# Designing a minibinder for F-type ATPase subunit delta

The target is F-type ATPase subunit delta from Katanobacteria, possibly a single domain of it.

Target sequence: MKLLVTARESENILEESDTLLRSLYKVEDGNFDNEYPRTTSIKPLFEELHVDVRNKQQVEKALNDIRDTLKDSQKIQLTVAFVPNEKFLDKLKIWTEQNVGTNVILDIQTDLGILGGVKLVFNGLYKDFSLIAKLSNYFKEYNNVSQLPR

Starting binder: DEFTEEELIFMFGYFIYEEMLEMAEERGERGDEETDEELAELIEADQIFEEEARRIRRRRRRRR

Predicted starting complex, target first:
């Protein structure tokens, strides 16, 4: 299974998945039938995956596969100097799929104090490409797990 | 074929600067005078990223 999501989307997927997994084993009042239509992340994903929601074994397998995929996903942290909009997030997801791959969780945070640019954490490597850092220092720090500029 | 991890991190930074430049240009098209200074700084940073991105792409082609 292939997922490329933000950290917020990942948290929502996991929360909804946990709720639905618990509801599979409770037949009282049709808990799954009540909870599933209200999901914002799982329902569209199941529809895309063509999961037969009447098949309890198929549902459980799909939820476990989603959880395992997110658990094993690569995490990329970005701190940017602006509040991301949908257009940016869509472009970022496309770029990430094309250049990094799938099974990525994009953890995007905003810090207006860096004035511009980005701080990145990728595979344990930290790079500060912020505008507040001097431009010549970008290339010097390119090869370092370096310190934050002050 | 592929970027090294260090090259990939740099290309990520370049992508973000390109998007920031696009956002700043859209604001300048609306006539916001305060964006001219921001735009100039973004263009300068983007040019440095672009030059290094060209070097990275040449190195990758040579590895094939």

All structures and binding effects here are computed, and only experiments could confirm them.

## The two helices and the N-terminal loop

Q: What does M23R/F49W/I56F, spanning both binder helices, do to the starting design?

A: The modelled interaction gets much weaker, with no reliable placement of the binder. In the parent, M23 rests against the target's F82 and F88, F49 meets the target's F129, and I56 has no lasting partner. Charge or extra bulk beside these rings may be disruptive, but the mutations cannot be judged separately.

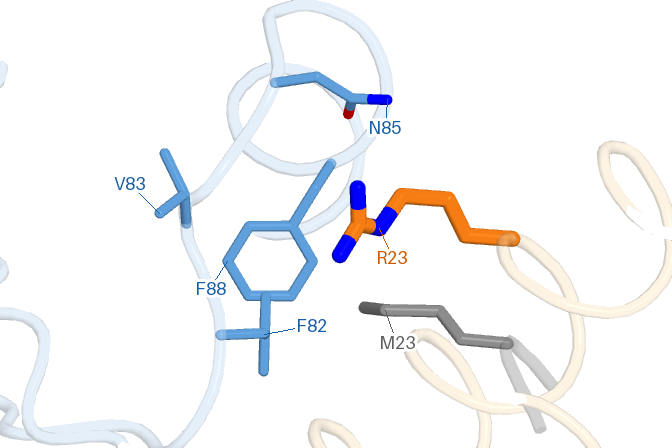
M23R near target F82, V83, N85 and F88, with the old side chain gray, the new one orange and target residues blue. Throughout, dashed lines are the polar contacts of just the one model drawn; the text counts only contacts that most of the models share.

Q: How does E2Y, in the binder's N-terminal loop, fare?

A: It underperforms the parent in silico. Binder E2 makes no stable contact, and the variant's binding mode is uncertain, so the contacts offer no explanation.

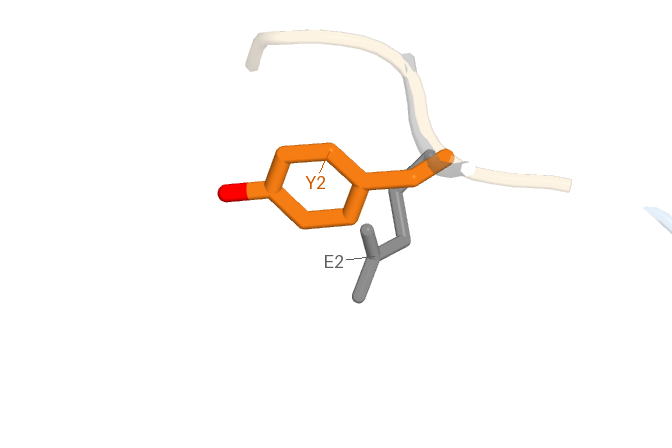
E2Y, with no target residue near enough to be drawn.

Q: What follows from E6F/F10Y/E19K in helix 1?

A: This variant is expected to be a much weaker binder, and its position on the target is unresolved. In the parent, E6 has no steady partner, F10 touches target F129, and E19 lies against target F88 while forming a salt bridge with K91. Placing lysine opposite lysine plausibly causes repulsion, though the other mutations may contribute.

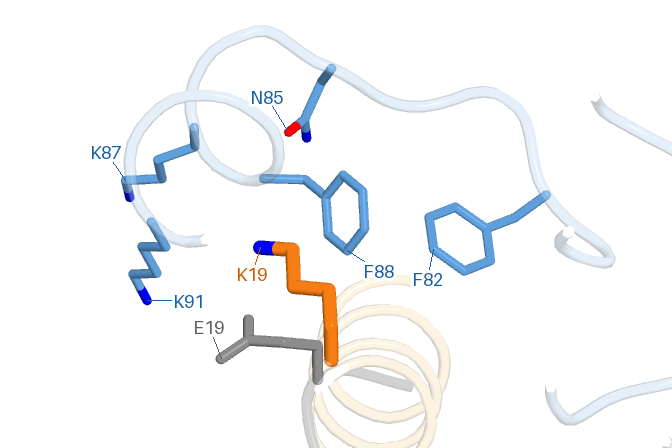
E19K beside target K87, F88 and K91.

## Helix 2 and the middle of helix 1

Q: Does reversing a charge in helix 2 with E41R matter?

A: Predicted binding is essentially unchanged, and the parent stays. The arginine gives up the glutamate's contact with target L131, while binder Y17 picks up target V118. In this design, the contact at position 41 appears dispensable.

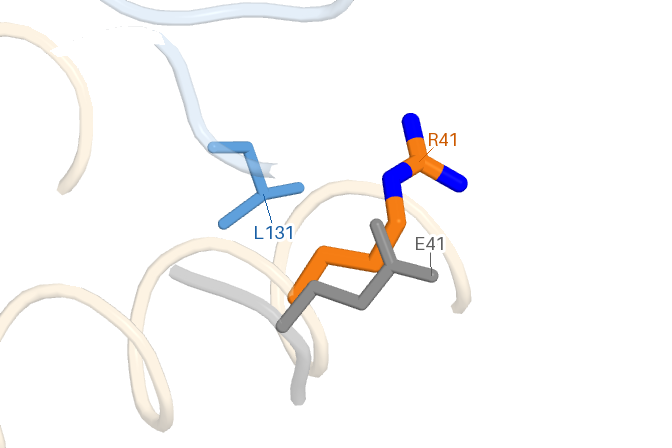
E41R next to target L131.

Q: What about E52S, farther along helix 2?

A: The mutation is expected to hurt. Binder E52 has no persistent target contact, yet the variant cannot be placed with confidence. Serine favors helices less than glutamate does, so the cost may lie in the binder's own fold.

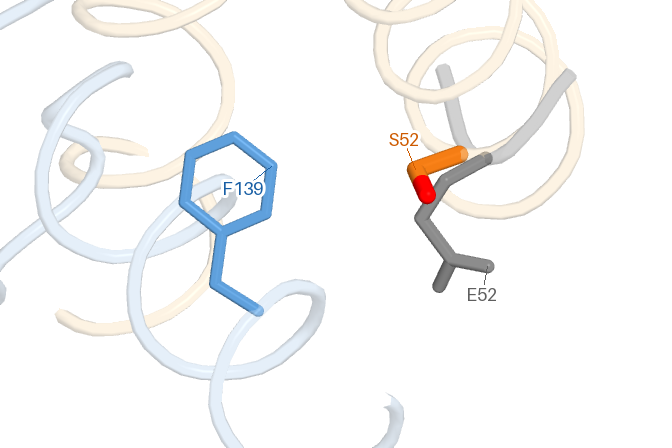
E52S near target F139.

Q: What is the effect of Y17N in helix 1?

A: The modelled interaction gets weaker. The binder's tyrosine lies against target G117 and F129 and hydrogen-bonds to the F129 backbone, whereas asparagine holds no steady contact. It can form hydrogen bonds but is probably too short to reach.

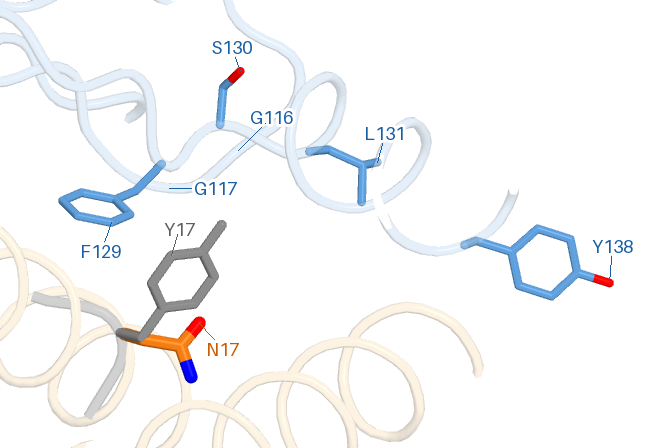
Y17N among target G117, F129, S130 and L131.

Q: How does E22Q/E41A/F49A compare with the parent?

A: It underperforms in silico and leaves the binding geometry in doubt. The mutations remove the charge that pairs binder E22 with target K87 and K91, and trim the side chains that reach target L131 (from E41) and F129 (from F49). Step 4 suggests that the L131 contact matters least, but no single cause is established.

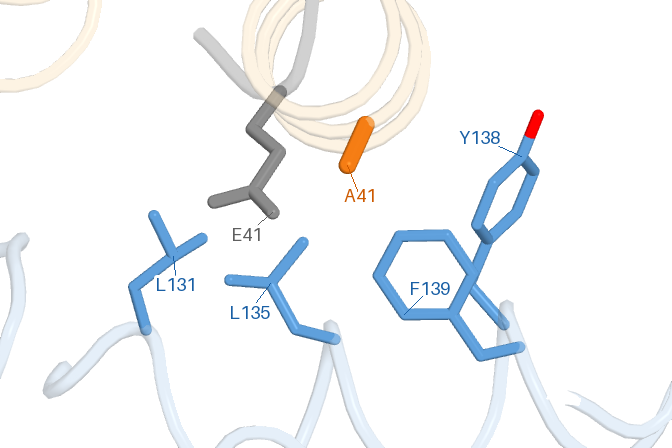
E41A near target L131, L135, Y138 and F139.

## Along helix 1

Q: What happens when F15Y adds a hydroxyl to helix 1?

A: The result is expected to be a weaker binder. Tyrosine keeps the phenylalanine's packing against target K91, L92 and W95 and adds hydrogen bonds to the K91 and L92 backbone. Binder E6 also gains a salt bridge with target K127.

Farther along, however, binder E19 stops packing against target K91, E22 loses its salt bridge to K87, and M23 leaves F88. Accommodating the hydroxyl may shift the helix at a cost greater than the new bonds repay.

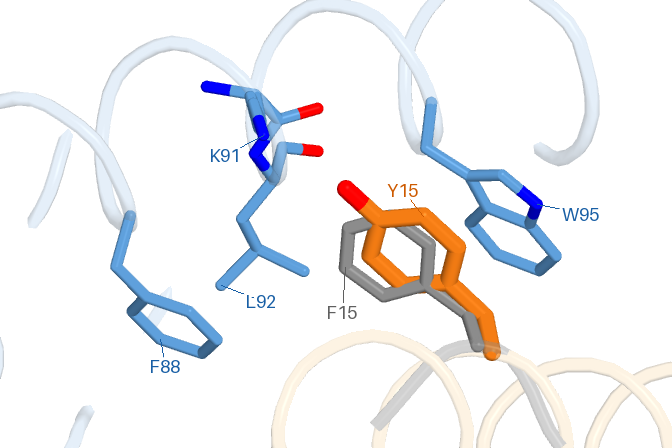
F15Y among target F88, K91, L92 and W95.

Q: What does E5P do at the start of helix 1?

A: The modelled interaction gets stronger, and this design becomes the parent. Binder E5 touches and hydrogen-bonds to target N123, while proline only grazes N123 and L125. Binder I9 also loses target F129, so the contacts do not account for the gain. Proline is well suited to a helix's first turn and may stabilize this end.

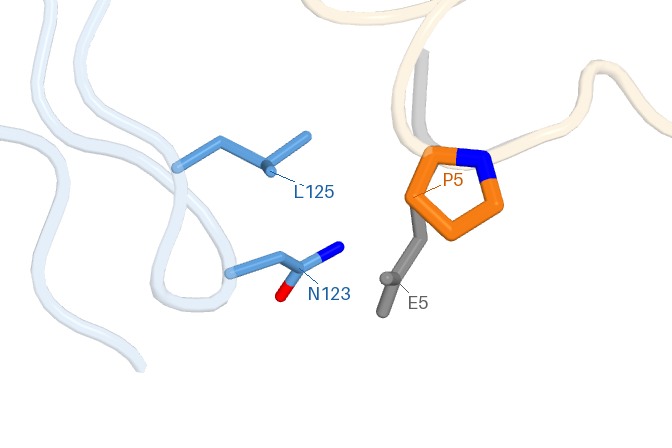
E5P beside target N123 and L125.

Q: With E5P in place, how does I16V/F49S/R59Q fare?

A: It underperforms by a wide margin in silico, with no dependable model of the complex. In the parent, I16 fits against the target's nonpolar L78, F88 and V118, F49 meets F129, and R59 has no regular partner. Shrinking two hydrophobic side chains probably leaves gaps. Every replacement of binder F49 so far accompanies a setback, but always alongside other mutations.

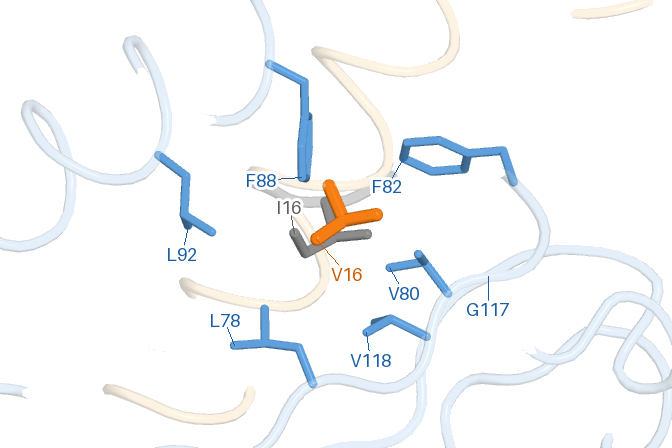
I16V among target L78, V80, F88 and V118.

Q: What comes of Y17F, which removes a hydroxyl?

A: This mutation is expected to hurt. In the parent, Y17 contacts target G117, F129 and L131 and hydrogen-bonds to the F129 backbone. Phenylalanine keeps none of this reliably, although binder F12 gains target V100. Together with step 6, this suggests that the site needs both the ring's reach and the hydroxyl at its tip.

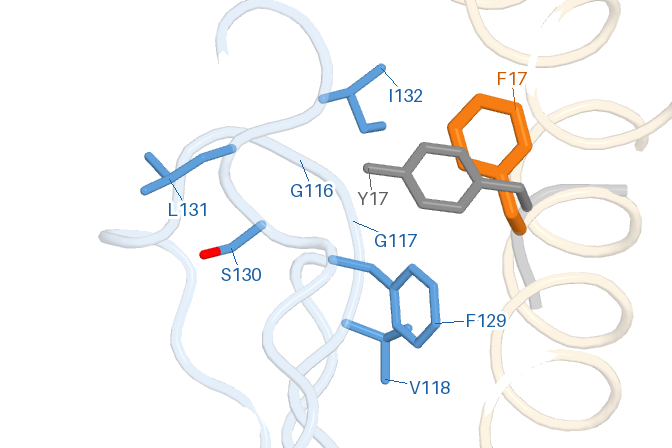
Y17F near target G117, V118, F129 and L131.

Q: What does F10L do in helix 1?

A: The modelled interaction gets much weaker, and the binder's placement becomes uncertain. Binder F10 lies against target F129, and leucine may lack the broad, flat face that suits this ring. The aromatic F10Y also appears in an unfavorable step, though its own effect there is unknown.

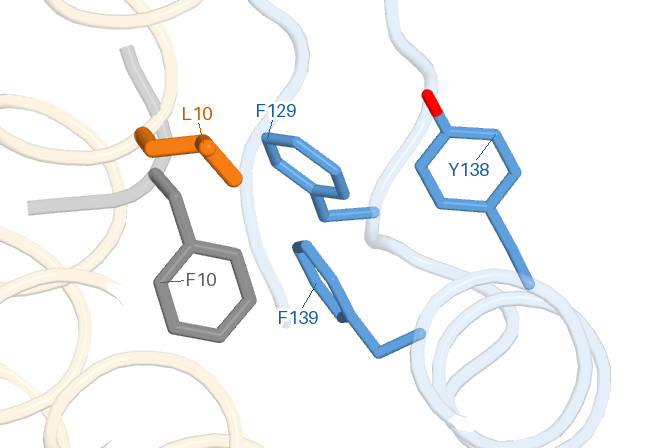
F10L near target F129, Y138 and F139.

Q: And the same substitution two residues along, F12L?

A: It outperforms the parent in silico and is carried forward. Phenylalanine contacts target I76, L78, L92, W95 and L120, of which leucine retains L78, W95 and L120. A smaller, branched side chain may fit this hydrophobic pocket with less crowding, even though it touches less of it.

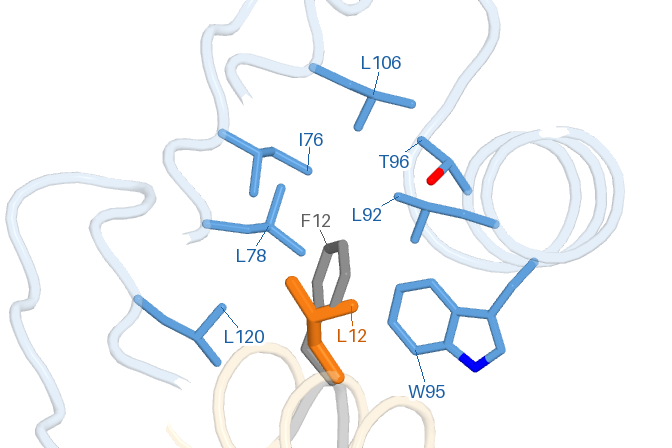
F12L among target I76, L78, L92, W95 and L120.

## The N-terminus and the helix faces

Q: What does E2Y/L8A/I9M do to the parent carrying E5P/F12L?

A: The variant is expected to be a stronger binder and becomes the new parent. Binder Y2 lies along target Q98, N99, V100 and G101, where glutamate had no hold. A8 keeps target F122 but releases N99 and V100. M9 retains the isoleucine's contacts with target L120, L125 and K127 and adds V121, F122 and Y126.

Nearby, binder F3 now packs against target N99 and forms a backbone-to-backbone hydrogen bond with it, and P5 reaches F122. In exchange, binder L12 and I16 lose target L78, and Y17 stops packing against F129.

The small alanine may make room for the N-terminal loop while flexible methionine spreads over the target's strands. That could explain why E2Y alone underperforms in step 2, but the parent also differs, so no one mutation earns the credit.

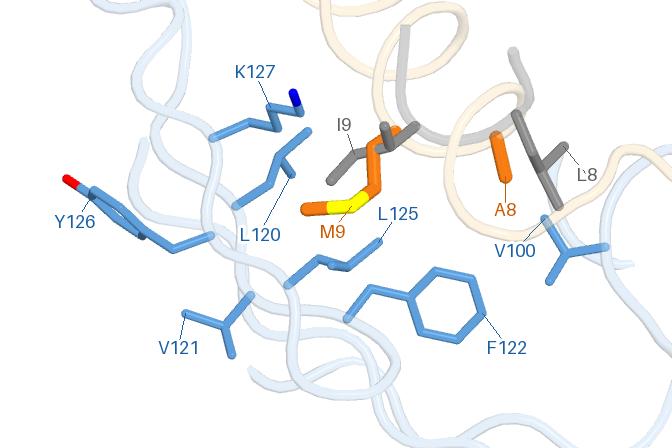
I9M and L8A near target V100, L120, F122, L125 and K127.

Q: How does E6S/F15M/E25Q in helix 1 perform?

A: The modelled interaction gets weaker. Binder E6 rests on target L125, whereas serine just brushes L125 and K127. M15 keeps target K91, L92 and W95 but loses the phenylalanine's contact with F88. Binder position 25 stays unengaged, and F3 gains target W95.

As with F15Y, binder E19 stops packing against target K91 and E22 loses its salt bridge to K87. The repetition suggests that phenylalanine helps position this stretch, although F15M is not tested alone.

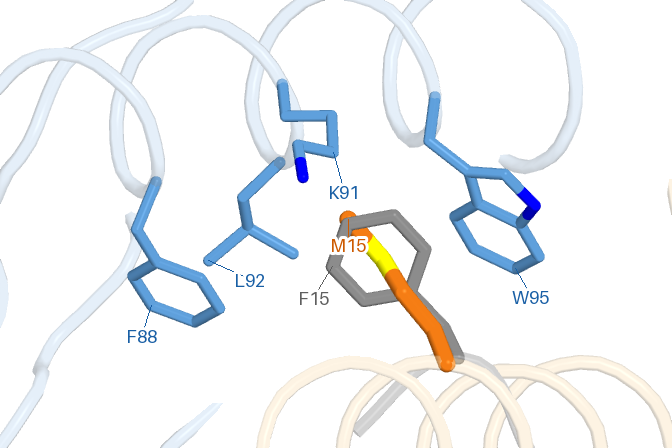
F15M among target F88, K91, L92 and W95.

Q: What is the outcome of L12M/E44D/A45Q, across both helices?

A: The combination is expected to hurt. Binder M12 adds target L78 to the leucine's contacts with I76, W95 and L120, but binder I16 loses V80. In the parent, E44 and A45 both touch target K134, with E44 forming a salt bridge, and neither replacement keeps a steady contact. Aspartate may be too short to reach the lysine, though the blame cannot be assigned.

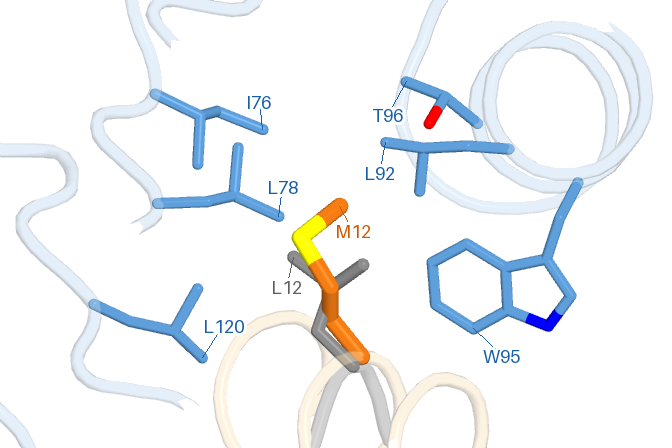
L12M among target I76, L78, W95 and L120.

## The whole interface

The best design comes from step 14 and carries E2Y/E5P/L8A/I9M/F12L. It is expected to be a much stronger binder than the starting design, and its interface is modelled with confidence.

Final binder: DYFTPEEAMFMLGYFIYEEMLEMAEERGERGDEETDEELAELIEADQIFEEEARRIRRRRRRRR

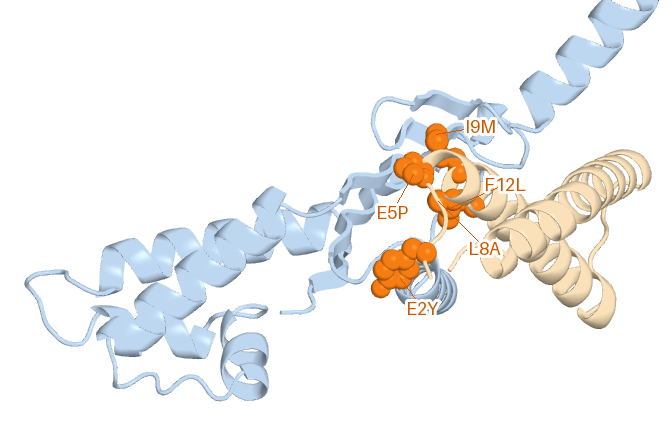
The final complex, with the target pale blue, the binder pale orange and side chains that differ from the start as orange spheres.

The predictions favor a hydrophobic face on binder helix 1, with each side chain matched to its site: phenylalanine at 10 against target F129, leucine at 12 against W95 and L120, and phenylalanine at 15 against F88, L92 and W95. Position 17 prefers tyrosine, which can hydrogen-bond to the target backbone at F129. At the N-terminal end, they favor proline at 5 and, as a set, Y2, A8 and M9, which cover the target's Q98–G101 and L120–K127 stretches.

With less direct evidence, they support keeping binder I16, M23 and F49 against the target's nonpolar surface, and glutamates at 19, 22 and 44 facing target K87, K91 and K134. They disfavor a hydroxyl at binder position 15, leucine at 10, serine at 52 and any loss of the tyrosine's ring or hydroxyl at 17. Extra contacts alone are a poor guide, since a side chain that gains them can cost its neighbors theirs.